Fitting a minibinder to an oily patch ringed with arginine

A hydrophobic patch surrounded by arginines asks two things of a binder. It needs nonpolar side chains to cover the patch, and acids to pair with the charges around it. This site belongs to a transposase IS200-like domain-containing protein from Roseobacteraceae, and the binder is a helical miniprotein of 67 residues. All structures and outcomes here are predicted, and none comes from an experiment.

Target: MADRFGNRTGGTYFFTIRLAQPGDDLLTRRVDDLRRAVRQTFVHHPFRIDAIAVLPSVIHTVWTLPEDRAGLAIRIGMVKAKFSRNMPFPAHRTPGQIARGEKGIWQRRFWEHRITDHADFARHRDLVHLSPVHAGLVTRPEDWAHSSIHRDLRRGQPIPDLVTPSLPPAPTSRARHDPLTALH

Starting binder: DEDEDLEELRELFSGFIRYLKEMDGDDYKKMSKEEFIEEFKDFLEGLGIDEDEDVEEFLRLVFRRDR

Here is the predicted structure of the unmutated complex.
């Protein structure tokens, strides 16, 4: 198994990306378009999806990257751009978004956490899989269809402990700009 | 269309190979055929592609005669 937590890889990252409108359900309504955008991004700059949950307006996920020039931010920007390309303009846009011709589908910034070891990985994988429960969408994590938990269950991994921590671990994190050079 | 699905799988397989080369250099070639197939299926599941007839056909074509 490759050392995905070492300095010689592009890193393993937990991150969250969000639609601009918190009450929107566009990601689940158009989940096939989202998957297509992710696959197209993979073809250009490959990566491993270690864990993912797609909620109506939020994606929580852990990716492992090879060491290449693209990095995480470019991959995220490509997914956002490819998904947004075929989406209608939202019902509400700010005056600035309208003036700039932006769709305003996504929040521009995202936070990332670089996974440091196997225990840290397991905590964040569990956080990803429990996120539909924490969001009040389901009472059991295995009841959420848009989740990598089903792959893990088929491989004999246990269901994450439902005891909700008061806060997620406070990982090392950096604010990252969204590299959508074309503000789609 | 079925030809578009197989072409997508070729592109994804190419990306998978590039990933392995970038992560492990040439060491990925030491994987057994079975390990290689299972790893690719794991990548496909992460991308939202479940095992179906098209995936199994693609795998038979790629691993049919050798390596």
């Amino acid at each position: 198994m490759a050392d995905r937590f070492g300095n010689r890889t592009g890193g393993t990252y937990f991150f969250t990306i969000r639609l601009a409108q918190p009450g929107d359900d566009l990601l689940t309504r158009r989940v096939d378009d989202l998957r297509r955008a992710v696959r197209q991004t993979f073809v250009h700059h490959p990566f491993r999806i270690d864990a993912i949950a797609v909620l109506p307006s939020v994606i929580h996920t852990v990716w492992t990257l090879p060491e290449d020039r693209a990095g995480l931010a470019i991959r995220i920007g490509m997914v956002k751009a490819k998904f947004s390309r075929n989406m209608p303009f939202p019902a509400h846009r700010t005056p600035g978004q309208i003036a700039r011709g932006e769709k305003g589908i996504w929040q521009r910034r995202f936070w990332e956490h670089r996974i440091t070891d196997h225990a840290d990985f397991a905590r964040h994988r569990d956080l990803v899989h429990l996120s539909p429960v924490h969001a009040g969408l389901v009472t059991r994590p295995e009841d959420w269809a848009h989740s990598s938990i089903h792959r893990d269950l088929r491989r004999g991994q246990p269901i994450p402990d439902l005891v909700t921590p008061s806060l997620p671990p406070a990982p090392t994190s950096r604010a990252r700009h969204d590299p959508l050079t074309a503000l789609h | 269309d079925e030809d578009e699905d197989l072409e997508e799988l070729r592109e994804l397989f190419s990306g998978f190979i590039r990933y392995l080369k970038e992560m492990d250099g040439d060491d990925y070639k030491k994987m057994s055929k079975e390990e290689f197939i299972e790893e690719f299926k794991d990548f496909l599941e992460g991308l939202g592609i479940d095992e179906d007839e098209d995936v199994e056909e693609f795998l038979r074509l790629v691993f049919r005669r050798d390596r």

The binder's first and third helices cover target F42, V43, P46 and F47, while its acids face target R48, R151, R154 and R155. Each design makes replacements in the template, the best binder so far, and is compared with it.

Predicted binding by the R18M/F43I/L47A design falls far below the template's. No reliable pose emerges. In the template, binder R18 hydrogen-bonds to the backbone of target V43, and binder F43 and L47 cover target F42. Losing that bond while shrinking the cover may be too much at once.

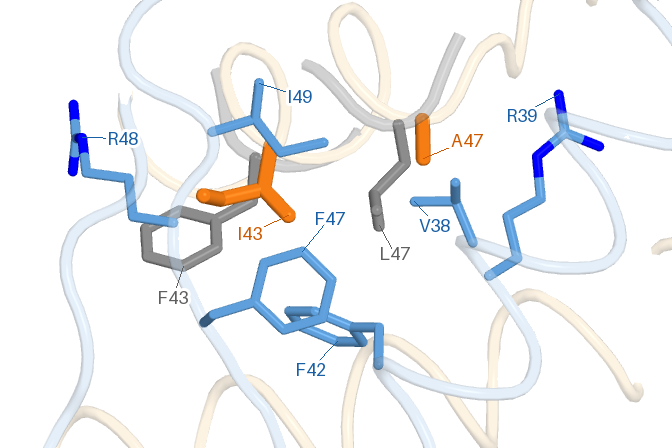
F43I and L47A on the template's pose near target R39, F42 and R48, with old side chains gray, new ones orange and target residues blue. Only one of the repeated predictions is pictured each time, with dashes for its possible hydrogen bonds; only those that persist from model to model count as bonds in the text.

In this binder, E22L/D42W/L47Q sharply reduces modelled binding, again leaving the pose uncertain. Tryptophan cannot make the salt bridges of binder D42 to target R48, R151 and R155, and glutamine is a polar substitute for the leucine on target F42. Either could matter.

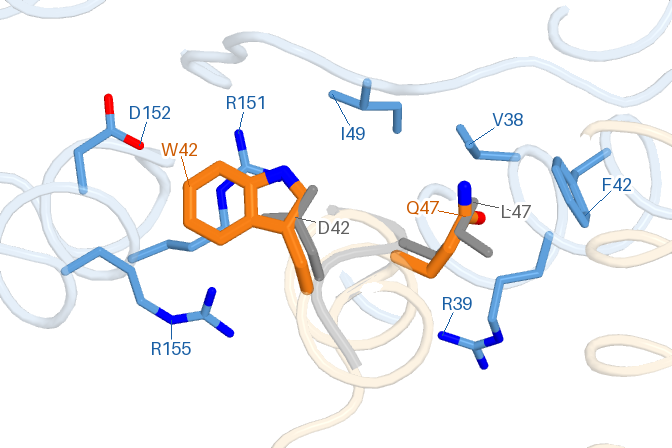
L47Q and D42W near target F42, R151 and R155.

If M23K is introduced, binding is expected to improve. The methionine rests on target T9 and P66, whereas the lysine only grazes target R4, T64 and P66. Binder D50 gains a salt bridge to target R154, and binder D42 loses its bridge to target R151. These contacts do not clearly explain the gain, but M23K enters the template.

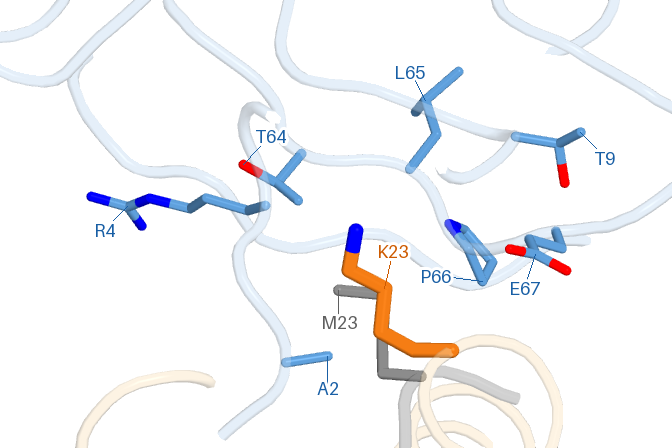
M23K beside target R4, T9, T64 and P66.

The E22A/D27K/F43R design's computed affinity is lower than the new template's. Binder position 22 still touches target P66, and 27 has no lasting contact. The arginine at 43 gives up target F47 and puts positive charge beside target R48, which loses its salt bridge to binder E39. Repulsion is a plausible cause.

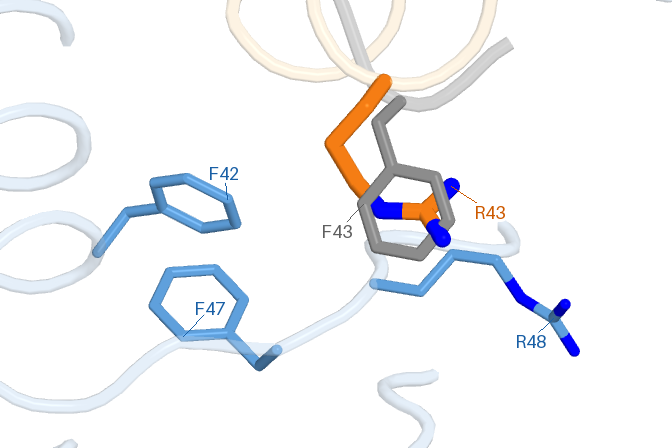
F43R beside target F42, F47 and R48.

E8M/K23Q/D42E trails the template by a wide margin in predicted binding. Binder E8 and D42 pair with target R39 and R155 in the template, and neither replacement keeps its salt bridge, even though glutamate keeps the charge. The glutamine at 23 only brushes the target around P66. Geometry may count as much as charge.

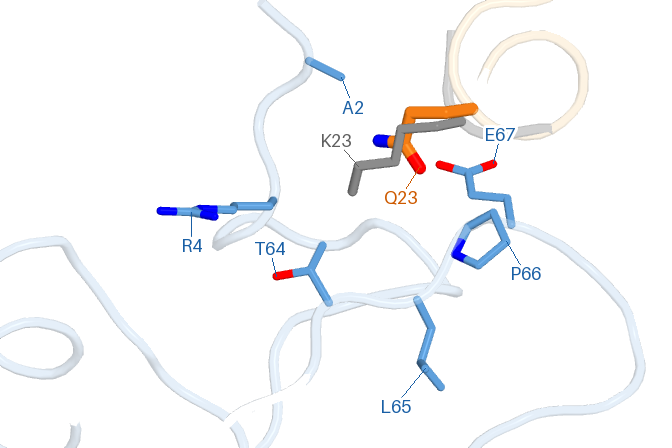
K23Q near target L65, P66 and E67.

L47M alone greatly reduces modelled binding. Like leucine, methionine lies against target R39 and F42 and keeps a backbone hydrogen bond to R39. The losses are elsewhere, as binder E11 leaves target V43 and binder F43 leaves target R48. The interface may shift, though the contacts hardly account for so large a drop.

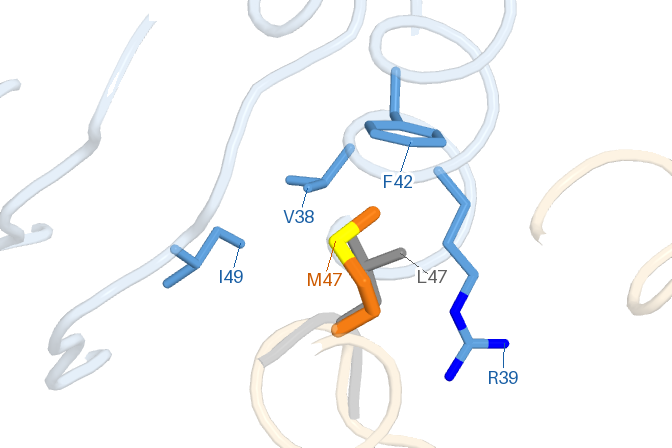
L47M near target V38, R39, F42 and I49.

With E22G/F43H/G46M, binding should improve, according to the prediction. Binder G46 scarcely reaches the target, but methionine settles against target I49, S148 and R151, plausibly filling unused space. Glycine at 22 removes an acid near target D68 and makes a backbone hydrogen bond with the backbone of target E67. Histidine at 43 keeps target R48 but lets go of F42 and F47. Binder D42 regains target R151, while the bridges from binder E45 to target R155 and binder D50 to target R154 disappear. No replacement can be credited alone, and all three join the template.

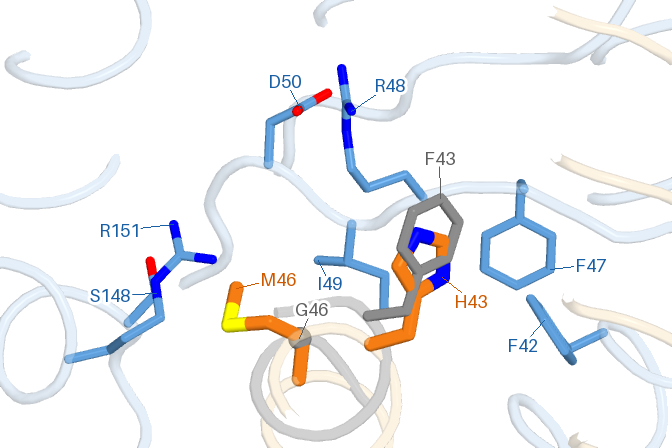
G46M and F43H near target R48, I49, S148 and R151.

For Y19R/D42S/I49L, computed affinity is far lower than the template's, with no dependable pose. Binder Y19 nestles among target P46, F47, R48 and P66 and hydrogen-bonds to R48, so arginine would bring like charges together. Serine also removes the acid at 42, and leucine reshapes the binder's contact with target R39.

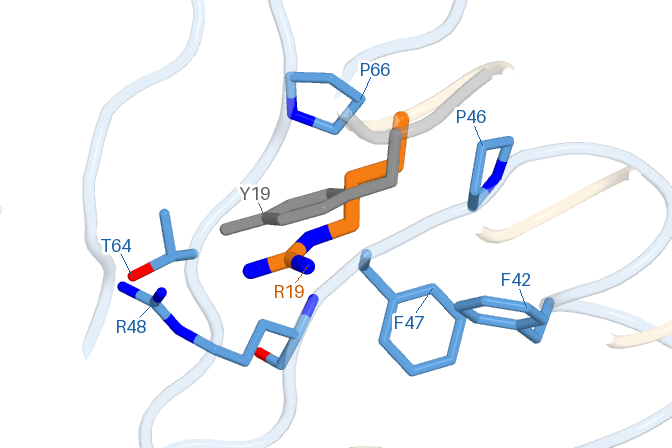
Y19R on the template's pose among target P46, F47, R48 and P66.

Predicted binding by E11T/L12I/G22F lags far behind the template's. Threonine still touches target V43, but isoleucine only skims target R39 and F42, where leucine sits snugly. Phenylalanine meets target P66 but lacks glycine's bond to target E67. Binder K23 and H43 lose contacts too, suggesting a looser fit overall.

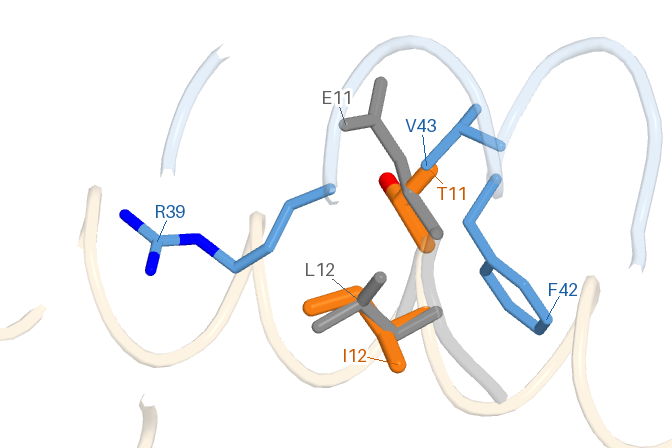
L12I and E11T near target R39, F42 and V43.

E8Q/Y19E/D42Y cuts modelled binding severely and yields no trustworthy pose. It removes acids that pair with target R39, R151 and R155. Glutamate at 19 could in principle pair with target R48, but it lacks the ring that covers the neighboring prolines.

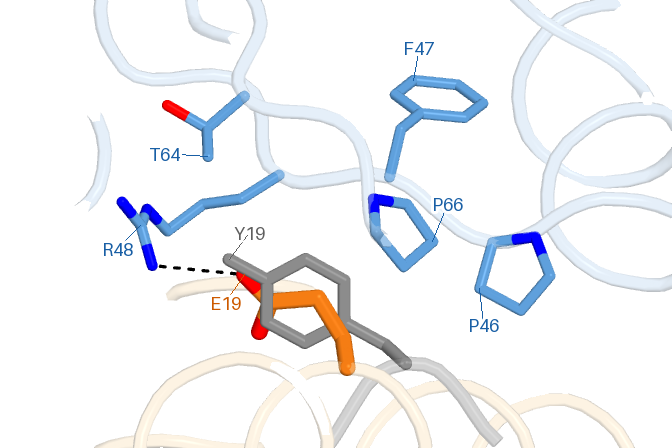
Y19E near target P46, F47, R48 and P66.

If E51H is introduced, binding is expected to stay about the same. Neither side chain at this binder loop position holds a contact with the target, and the template keeps its glutamate.

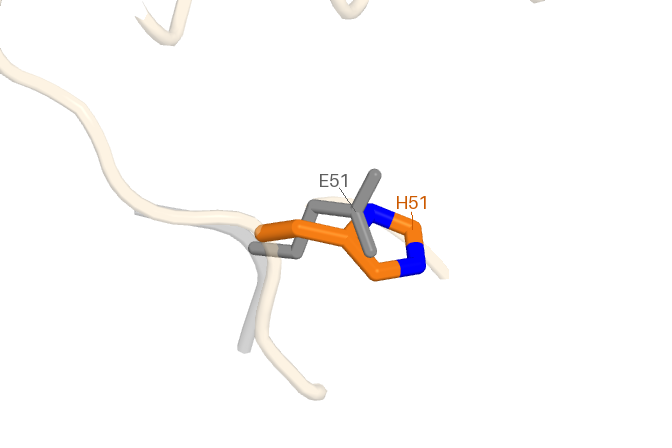
E51H, with no target residue close enough to draw.

The G22A/E45L/G48A design's predicted affinity is lower. Alanine at 22 touches target P66 but loses the bond to target E67. Leucine at 45 still lies on target R151 but cannot pair with R154. Alanine at 48 gains contact with target R35, which apparently does not compensate, and binder K23 slips off target T64 and P66.

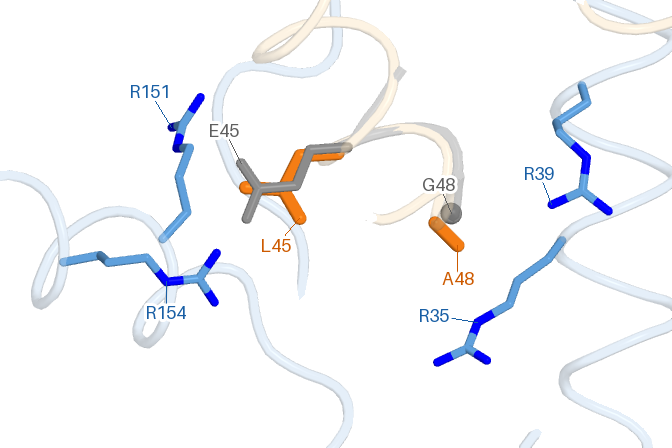
E45L and G48A near target R35, R39, R151 and R154.

Computed binding by D54L resembles the template's. The position is in the binder's fourth helix and makes no steady target contact with either residue, so this acid seems dispensable. The template is unchanged.

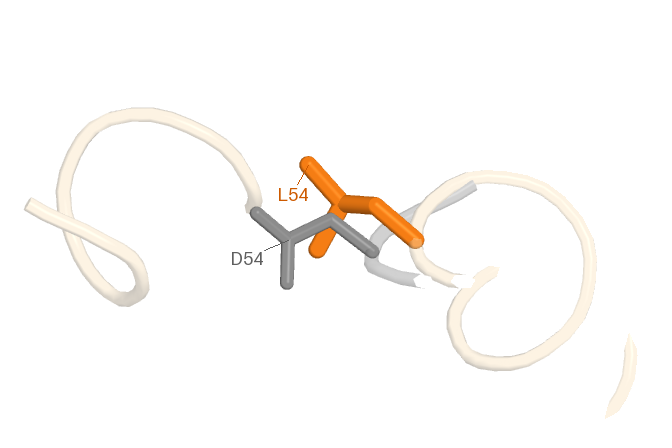
D54L, with no target residue in drawing range.

In this binder, G15V reduces predicted binding. Glycine lightly touches target F42 and P46, and valine presses on both and on V43. Yet binder L12 loses target R39, and binder K23 loses target P66. The added bulk probably props the first helix away, so more contact at one position can cost contact along the helix.

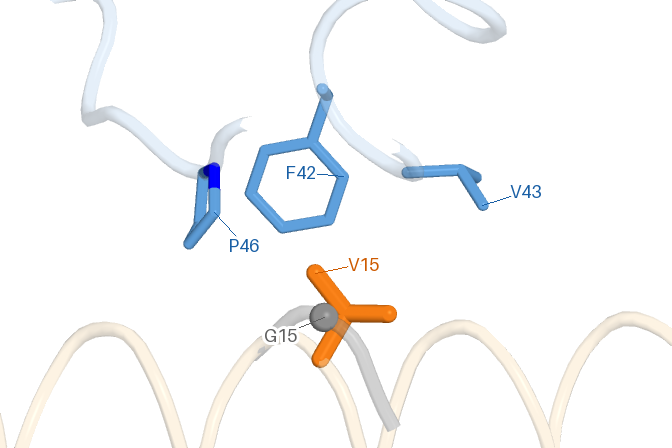
G15V against target F42, V43 and P46.

With G25P/D42N/L47M, modelled binding stays about level. Binder position 25 remains clear of the target. Asparagine trades the salt bridges at 42 for a hydrogen bond to target R155, while methionine extends its reach to target V38, F47 and I49. Binder E39 loses its bridge to target R48. Wider packing may offset the lost ion pairs. L47M was costly alone in an earlier template, so its effect seems to depend on context. None of these replacements is kept.

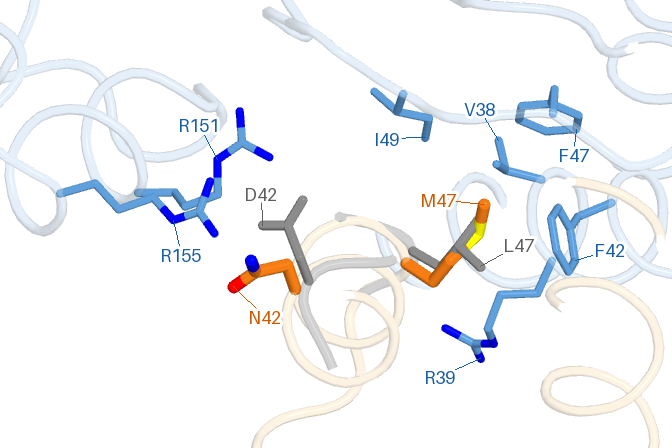
L47M and D42N near target V38, F42, F47, I49, R151 and R155.

For Y19N/D42S/E45I, computed affinity is much lower, and the pose is unresolved. Asparagine is probably too small to cover the tyrosine's site, and the other replacements remove the acids facing target R151, R154 and R155.

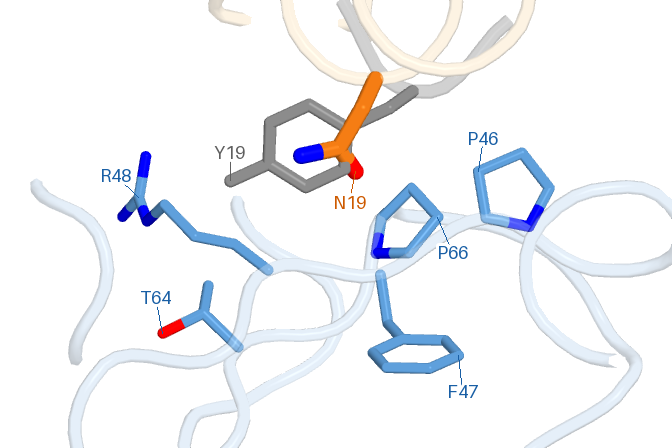
Y19N near target P46, F47, R48 and P66.

Predicted binding by L12V/G15L/K23Y is far weaker than the template's, with no credible pose. Valine shortens the side chain on target R39 and F42, and tyrosine adds a ring near target T64 and P66. Leucine at 15 may crowd the interface, as valine there appears to.

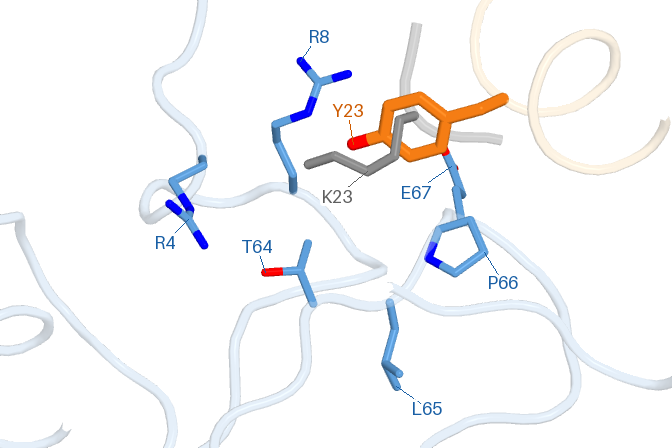
K23Y on the template's pose near target T64, P66 and E67.

G15Y/H43E/G48E strongly reduces modelled binding and also leaves the pose in doubt. The new glutamates might be expected to suit target R48, R35 and R39, but any benefit is hidden. A tyrosine at the tight position 15 is a likely culprit, though it is not isolated here.

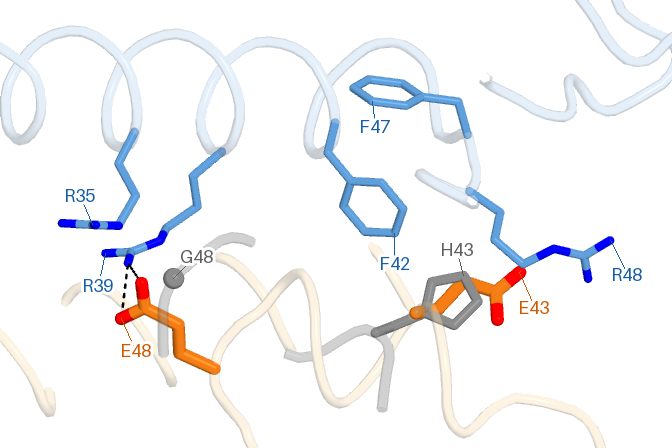
H43E and G48E near target R35, R39 and R48.

The best design overall carries E22G/M23K/F43H/G46M. It is predicted to bind better than the start, with a confidently modelled interface.

Final binder: DEDEDLEELRELFSGFIRYLKGKDGDDYKKMSKEEFIEEFKDHLEMLGIDEDEDVEEFLRLVFRRDR

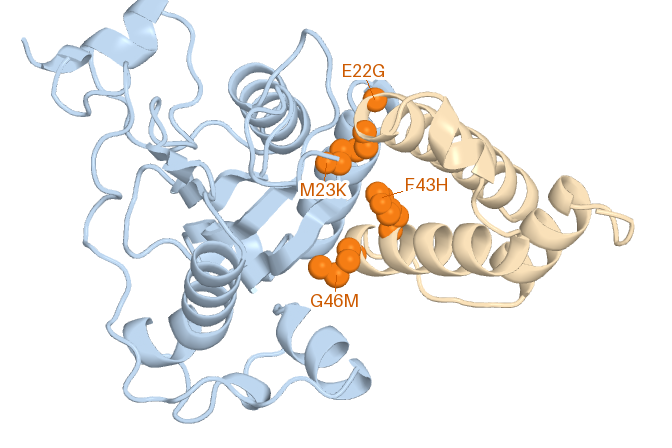
The final complex, with the target pale blue, the binder pale orange and the replaced side chains as orange spheres.

The predictions favor a hydrophobic center with binder L12 and L47 on target R39 and F42, Y19 among target P46, F47 and P66, and M46 reaching target I49 and R151. Around it, they favor acids at binder 8, 39, 42 and 45, facing target R39, R48, R151, R155 and R154, although asparagine at 42 is tolerated in one combination. Binder R18 bonds to the target's backbone, and H43 rests on target R48. Lysine is preferred to methionine at 23, and glycine at 15 and 22 seems to allow a close approach.

The changes to avoid are bulk at binder 15, new positive charge beside target R48 and loss of the ring at binder 19. The last two are less certain, because they always appear alongside other replacements.